User: How does a binder grip a site made of loops, where prolines and other nonpolar residues lie among charged side chains and exposed backbone? The target is a DUF3088 domain-containing protein from the PVC group, and the binder is a 91-residue minibinder.

Target: MAARDQLFLLPPLFPDPRAGLGPYHCPECLQVEGLLAAFPFLRDRVEVRYVDFPRPRADVVALIGTENQSCPVLVFAGEPPAGFAAAGRAPSGRSFASGYAAIAAAFAAAHGTSLPHP

Starting binder: HRYGLSLDDFREFLHRLLDILLDDDPDQFEEYRPTLESERQIRRAYRIADRNGVVMGYLRGLVSYFAPMVSPEDQRRLERLLDEFRRRAEQ

Folding the sequences together gives this model.
Amino acid sequence: MAARDQLFLLPPLFPDPRAGLGPYHCPECLQVEGLLAAFPFLRDRVEVRYVDFPRPRADVVALIGTENQSCPVLVFAGEPPAGFAAAGRAPSGRSFASGYAAIAAAFAAAHGTSLPHP
Amino acid sequence: HRYGLSLDDFREFLHRLLDILLDDDPDQFEEYRPTLESERQIRRAYRIADRNGVVMGYLRGLVSYFAPMVSPEDQRRLERLLDEFRRRAEQ
Repeated sequence: MAARDQLFLLPPLFPDPRAGLGPYHCPECLQVEGLLAAFPFLRDRVEVRYVDFPRPRADVVALIGTENQSCPVLVFAGEPPAGFAAAGRAPSGRSFASGYAAIAAAFAAAHGTSLPHP
Repeated sequence: HRYGLSLDDFREFLHRLLDILLDDDPDQFEEYRPTLESERQIRRAYRIADRNGVVMGYLRGLVSYFAPMVSPEDQRRLERLLDEFRRRAEQ
């Protein structure tokens, strides 16, 4: 079977000592979790990976470099889906969708899920 | 057997974490003292993390935050601290 796209999220209960002990969540990561909840079949299409809040986020950096490690991020296994024009391109040559809006659009193009309401 | 960490364990971890940081570089880490010693924040974070079954994951998150900011020797101290409390949680 072909490798799956990898979806990197922050866990929903992390500390950020400069802001406080929280615990905190990343709002955009929760929005993407909402897509996974609304469209459960997505868990069969993408590999969901949780990374710790602080940088460097080694597993993301290994794929798309330090400049692109913001979460949530979807790292494509191959080329971006047809009809999805907003992909970033890492120095490694890997393509990715960064942030909730881009990820939602990529899912819509690749998997037929809904678009964010404007 | 006792499973999990108490609030006293959680507080002890945070205080010992701060001690390691201040030993490594007091100028860099003094700004974290008010947060890591705040009883109000400690109790709140513990209550939420404990209710959700993620106290050890939360503490690992703190180690993950500070590990790249300290010397390799002190990274090992942080990992040993985390391992100690992981073992306590499994008593």

Expert: It has to cover nonpolar surface without leaving buried polar groups unpaired. Here the binder's helices 2, 3 and 4 face two target stretches, Leu13 to Pro23 and Asp52 to Pro54. All structures and outcomes here are computed predictions, untested by experiment. Each variant is built from, and compared with, the best design so far, the incumbent.

User: How is binding affected by T35F with L62E?

Expert: Negatively, in the prediction, so the start remains the incumbent. On binder helix 2, Phe35 touches target Ala19 and Gly20, where threonine touched Gly20 and Leu21. On helix 4, Leu62 covered target Pro15 and Pro17, but glutamate reaches only Pro15. A charge beside proline rings is plausibly costly, though either mutation could be responsible.

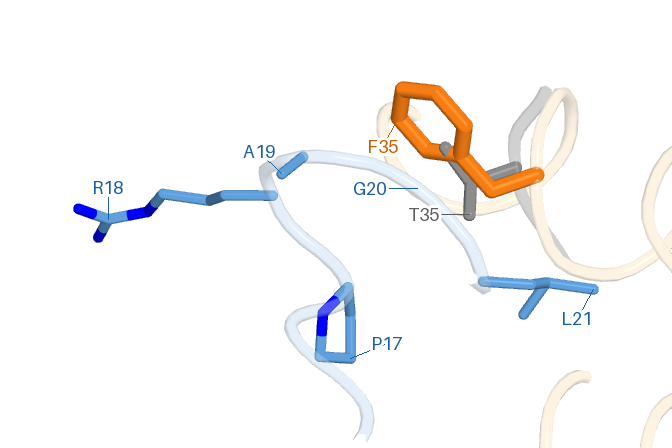
T35F is shown near target Pro17 to Leu21, with the old side chain gray, the new one orange and target residues blue. Here and below, any dashes link polar atoms that lie close in one sampled model; the text counts only contacts that most of the models share.

User: Does E31A with V54A weaken or strengthen binding?

Expert: It strengthens predicted binding, and both mutations are carried forward. Binder Glu31, on helix 2, gives up its salt bridge to target Arg18, which binder Tyr32 also stops touching. On helix 4, Ala54 only grazes target Leu13, where valine rested against it. These lost contacts don't explain the gain.

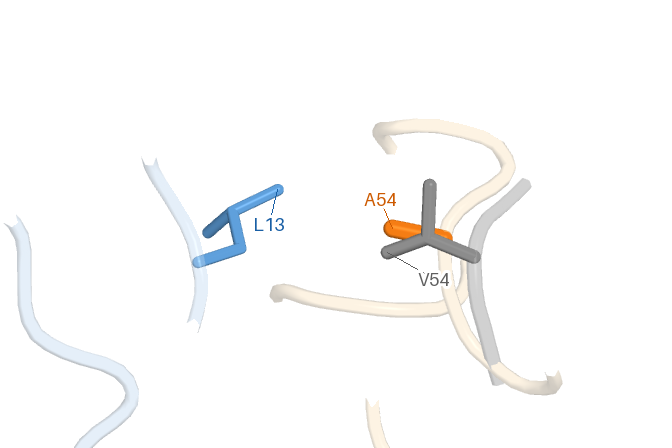
V54A is shown beside target Leu13.

User: Is it correct to say that S64R outperforms the incumbent?

Expert: No, modelled binding is on par, so the incumbent stays. Binder Ser64, on helix 4, hydrogen-bonds to target Asp52, and arginine forms a salt bridge instead. The cost of desolvating and ordering a long charged side chain may cancel the attraction.

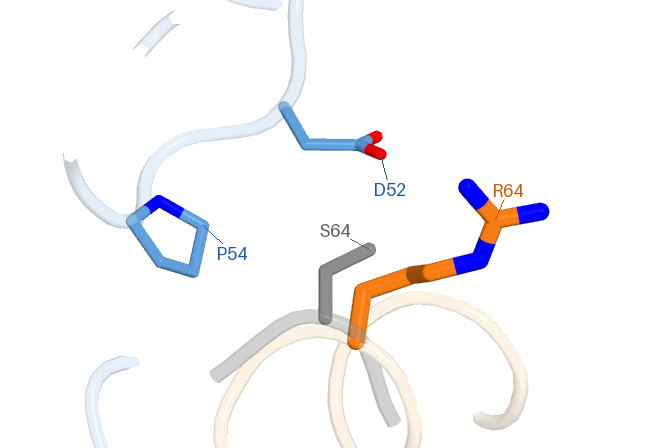
S64R is shown with target Asp52 and Pro54.

User: Rate T35F alone as positive, negative or null for affinity.

Expert: Negative, by the prediction, and it is dropped. Binder Thr35 lies against target Gly20 and Leu21, whereas phenylalanine keeps only Gly20. The compact threonine seems to fit this bend in the loop better than a large ring.

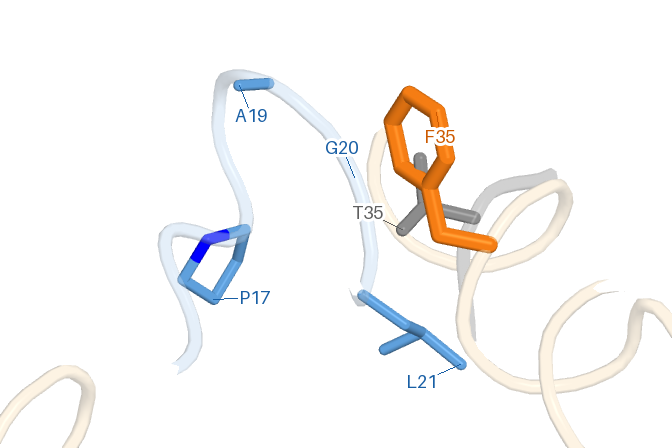
T35F is shown with target Pro17, Ala19, Gly20 and Leu21.

User: Verdict on Y32F with A49L?

Expert: Beneficial for computed binding, and both join the incumbent. On binder helix 2, Phe32 keeps tyrosine's contact with target Pro17 and adds Arg18. On helix 3, Leu49 reaches target Pro23, where alanine had no steady partner. Elsewhere, binder Ile42 meets target Leu21, and binder Tyr65 gains a hydrogen bond to target Arg18. Fuller nonpolar coverage of the loop probably helps, but neither mutation can be credited alone.

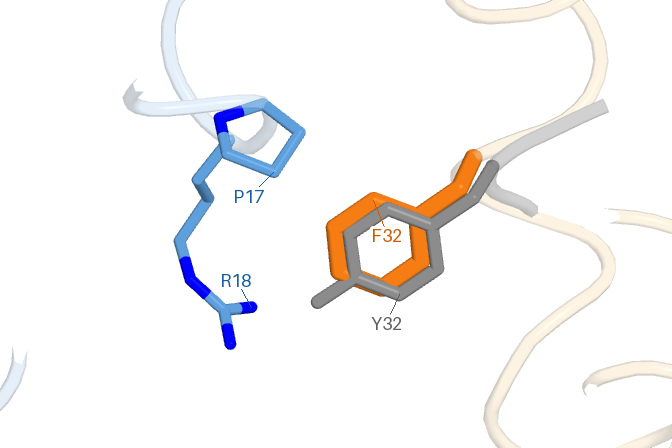
Y32F is shown with target Pro17 and Arg18.

User: What consequence does Y58L with L62I have?

Expert: Binding is predicted to weaken, so neither is kept. Binder Tyr58, on helix 4, spans target Phe14, Pro15 and Pro23 and hydrogen-bonds to the backbone of Leu21. Leucine retains only the prolines and has no hydroxyl to offer. Binder Ile62, branched closer to its backbone than leucine, loses target Pro17. Staying nonpolar is apparently not enough for this pair.

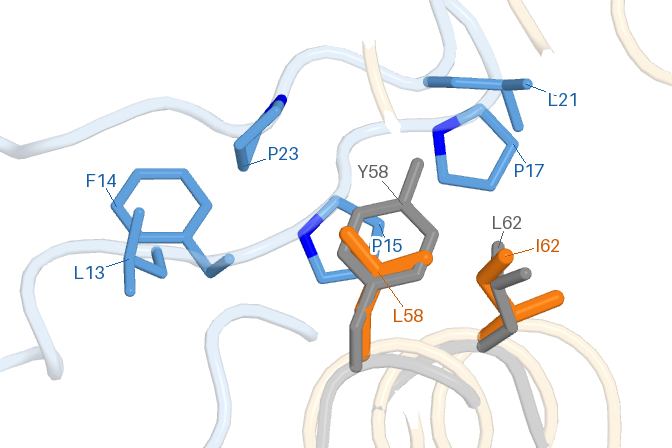
Y58L and L62I are shown with target Phe14, Pro15, Pro17, Leu21 and Pro23.

User: How is binding affected by R60N with L62E?

Expert: Negatively, as modelled, and the incumbent stands. Binder Arg60, on helix 4, forms a salt bridge with target Asp52, which the shorter, neutral asparagine hardly reaches. Binder Glu62 again loses target Pro17 while placing a carboxylate near Pro15. Both changes could contribute.

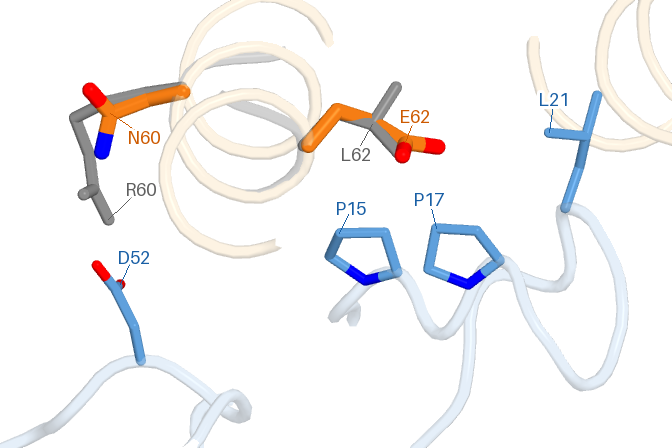
R60N and L62E are shown with target Pro15, Pro17, Leu21 and Asp52.

User: Does Q41E with A45S weaken or strengthen binding?

Expert: Neither; predicted binding is steady, and the pair is not adopted. On binder helix 3, Glu41 is modelled as keeping glutamine's packing and backbone hydrogen bond with target Leu21. Binder Ser45 settles against that same leucine, where alanine only skimmed the loop. The interface changes little, which fits the outcome.

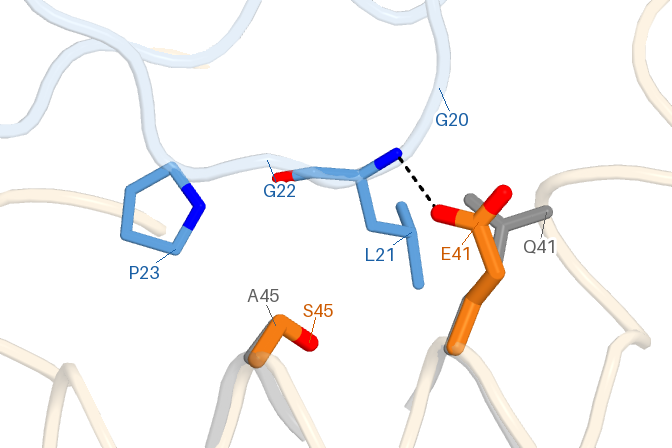
Q41E and A45S are shown with target Gly20 to Pro23.

User: Would you say that S64K outperforms the incumbent?

Expert: No, its computed binding is about equal, so serine stays. Like arginine, binder Lys64 replaces the hydrogen bond to target Asp52 with a salt bridge. Trading one polar interaction for another appears to buy nothing here.

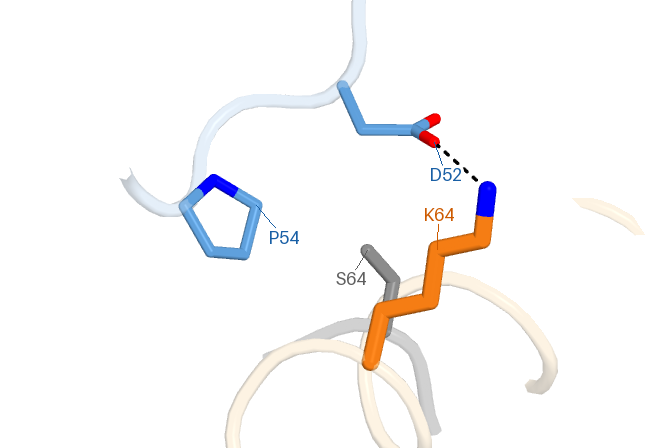
S64K is shown with target Asp52 and Pro54.

User: Rate A54R with R60L for affinity.

Expert: Negative, according to the prediction, and both are discarded. Binder Arg54 touches target Leu13, as alanine does in the current incumbent. Binder Leu60 cannot form arginine's salt bridge to target Asp52, and binder Ser64 loses its hold on that aspartate too. Releasing Asp52 is a plausible cause, though the added bulk and charge at binder position 54 may also matter.

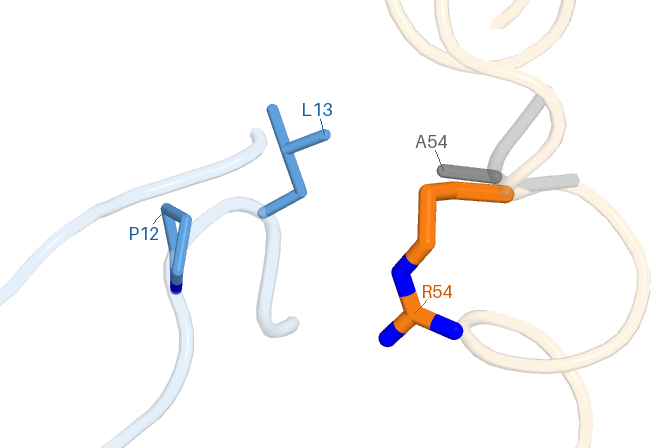
A54R is shown with target Pro12 and Leu13.

User: Verdict on Q41H with F66L?

Expert: Detrimental to expected binding, so the incumbent is unchanged. Binder His41 loses glutamine's hydrogen bond to the backbone of target Leu21 and scarcely contacts that residue. On binder helix 4, Phe66 rests on target Pro17, which leucine only brushes. Aromatic faces suit proline rings, so either loss could count.

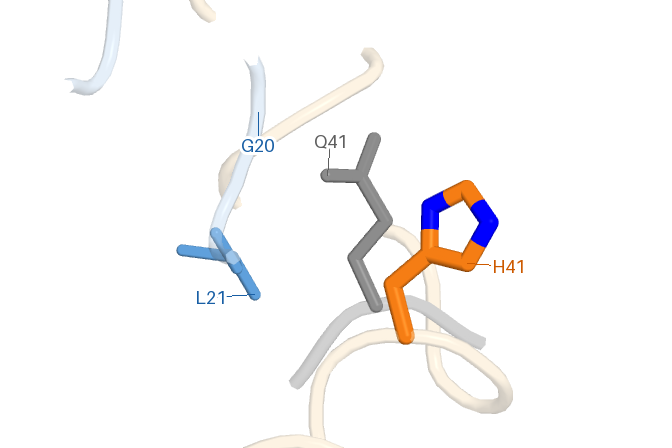
Q41H is shown with target Gly20 and Leu21.

User: What does L62R with Y65V do to binding?

Expert: Predicted binding becomes far weaker, and neither is kept. In the incumbent, binder Leu62 covers target Pro15 and Pro17. Binder Tyr65, a turn along helix 4, touches target Pro17, Phe53 and Pro54 and hydrogen-bonds to Arg18. The variant cannot be placed reliably on the target, so its contacts are unknown. Adding a charge while removing a ring that links both loops may disrupt the centre of the interface.

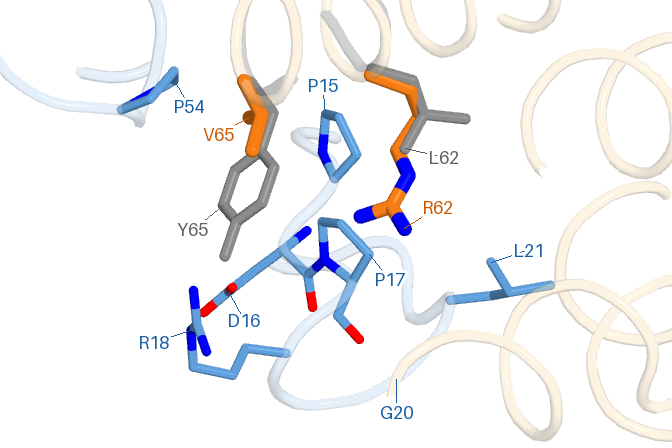
L62R and Y65V are shown with the variant laid onto the earlier design's pose, near target Pro15, Pro17, Arg18 and Pro54.

User: How is binding affected by Y58I with R60D?

Expert: Negatively, in the computed comparison, and the incumbent holds. Binder Ile58 still touches target Phe14, Pro15 and Pro23, but lacks tyrosine's hydrogen bond to the Leu21 backbone. Binder Asp60 loses the salt bridge to target Asp52 and may repel it. Binder Ile42 and Ser64 also lose packing, against target Leu21 and Asp52 respectively. The two mutations' effects can't be separated.

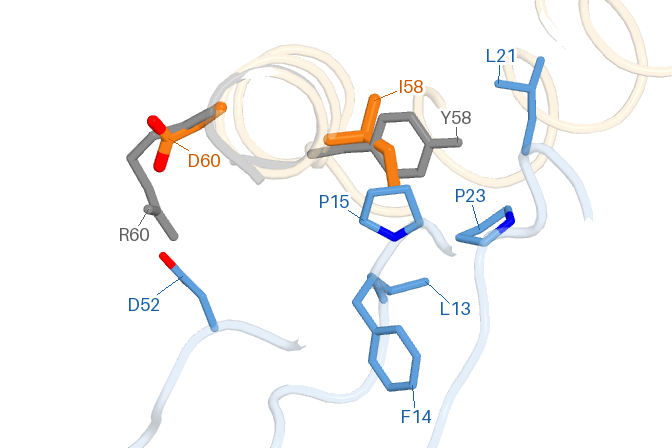
Y58I and R60D are shown with target Phe14, Pro15, Leu21, Pro23 and Asp52.

User: Does S64R outperform the incumbent now that Phe32 and Leu49 are in the binder?

Expert: No, predicted binding is again level, and it is left out. Binder Arg64 makes a salt bridge to target Asp52 in place of serine's hydrogen bond and packing, apparently another even trade.

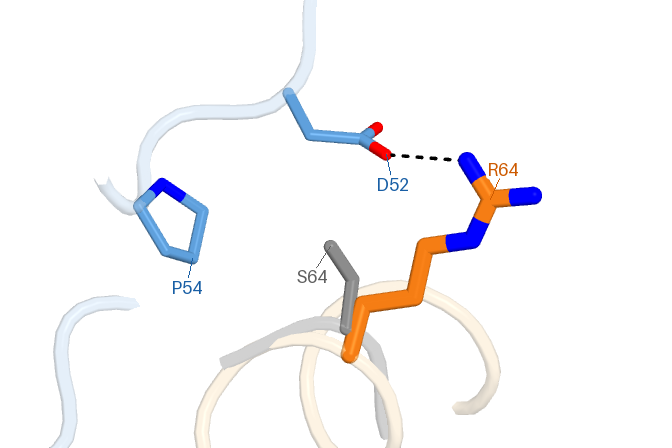
S64R is shown beside target Asp52 and Pro54.

User: Rate S64V for affinity.

Expert: Positive, as modelled, and this variant becomes the incumbent. Binder Val64 gives up the hydrogen bond to target Asp52, but still lies against that residue and now meets Pro54 as well. Water can replace an exposed hydrogen bond, so covering the proline may be worth more. Neither arginine nor lysine made that contact.

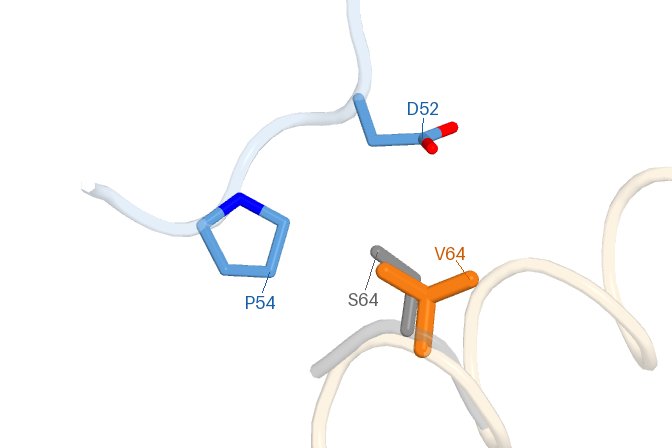
S64V is shown with target Asp52 and Pro54.

User: Verdict on L49F with Y65V?

Expert: Strongly detrimental to predicted binding, so both are dropped. Binder Phe49 keeps target Pro23 and adds Leu13. Binder Val65 still touches target Pro17 and Pro54, but loses the hydrogen bond to Arg18. Both variants containing Y65V fall sharply, which suggests that the tyrosine's ring and hydroxyl matter, although that mutation never appears alone.

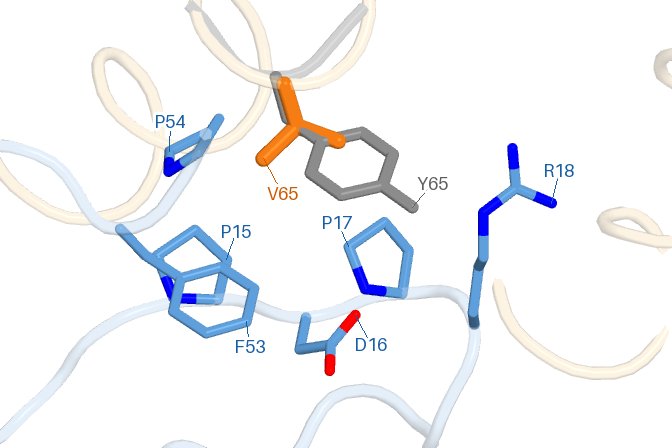
Y65V is shown with target Pro17, Arg18, Phe53 and Pro54.

User: Which design is best overall?

Expert: The one carrying E31A, Y32F, A49L, V54A and S64V. It is predicted to bind far better than the start, with a confidently modelled interface.

Its sequence is: HRYGLSLDDFREFLHRLLDILLDDDPDQFEAFRPTLESERQIRRAYRILDRNGAVMGYLRGLVVYFAPMVSPEDQRRLERLLDEFRRRAEQ

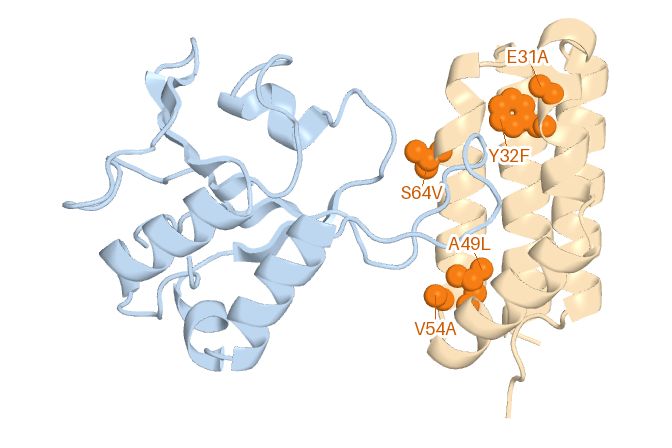
The whole final complex is shown with the target pale blue, the binder pale orange and the side chains that differ from the start as orange spheres.

User: What does this target want from a binder?

Expert: The predictions favor aromatic and aliphatic side chains over its prolines. Binder Phe32, Leu62, Tyr65 and Phe66 surround target Pro17, while binder Ile48, Leu49 and Tyr58 cover target Pro23. At binder position 64, a small nonpolar valine reaching target Pro54 does better than serine or a positive charge.

They also favor hydrogen bonds within that packing, from binder Tyr58 and Gln41 to the backbone of target Leu21, and from binder Tyr65 to target Arg18. Salt bridges seem less decisive. Binder Arg60 is still sensible to keep, since every variant replacing it fares worse, though each carries a second mutation and its bridge is absent from the final model.

The predictions argue against phenylalanine at binder position 35. On the less certain evidence of paired mutations, they also argue against a charge at 62, histidine at 41, and smaller aliphatic side chains in place of the rings at 58, 66 and especially 65.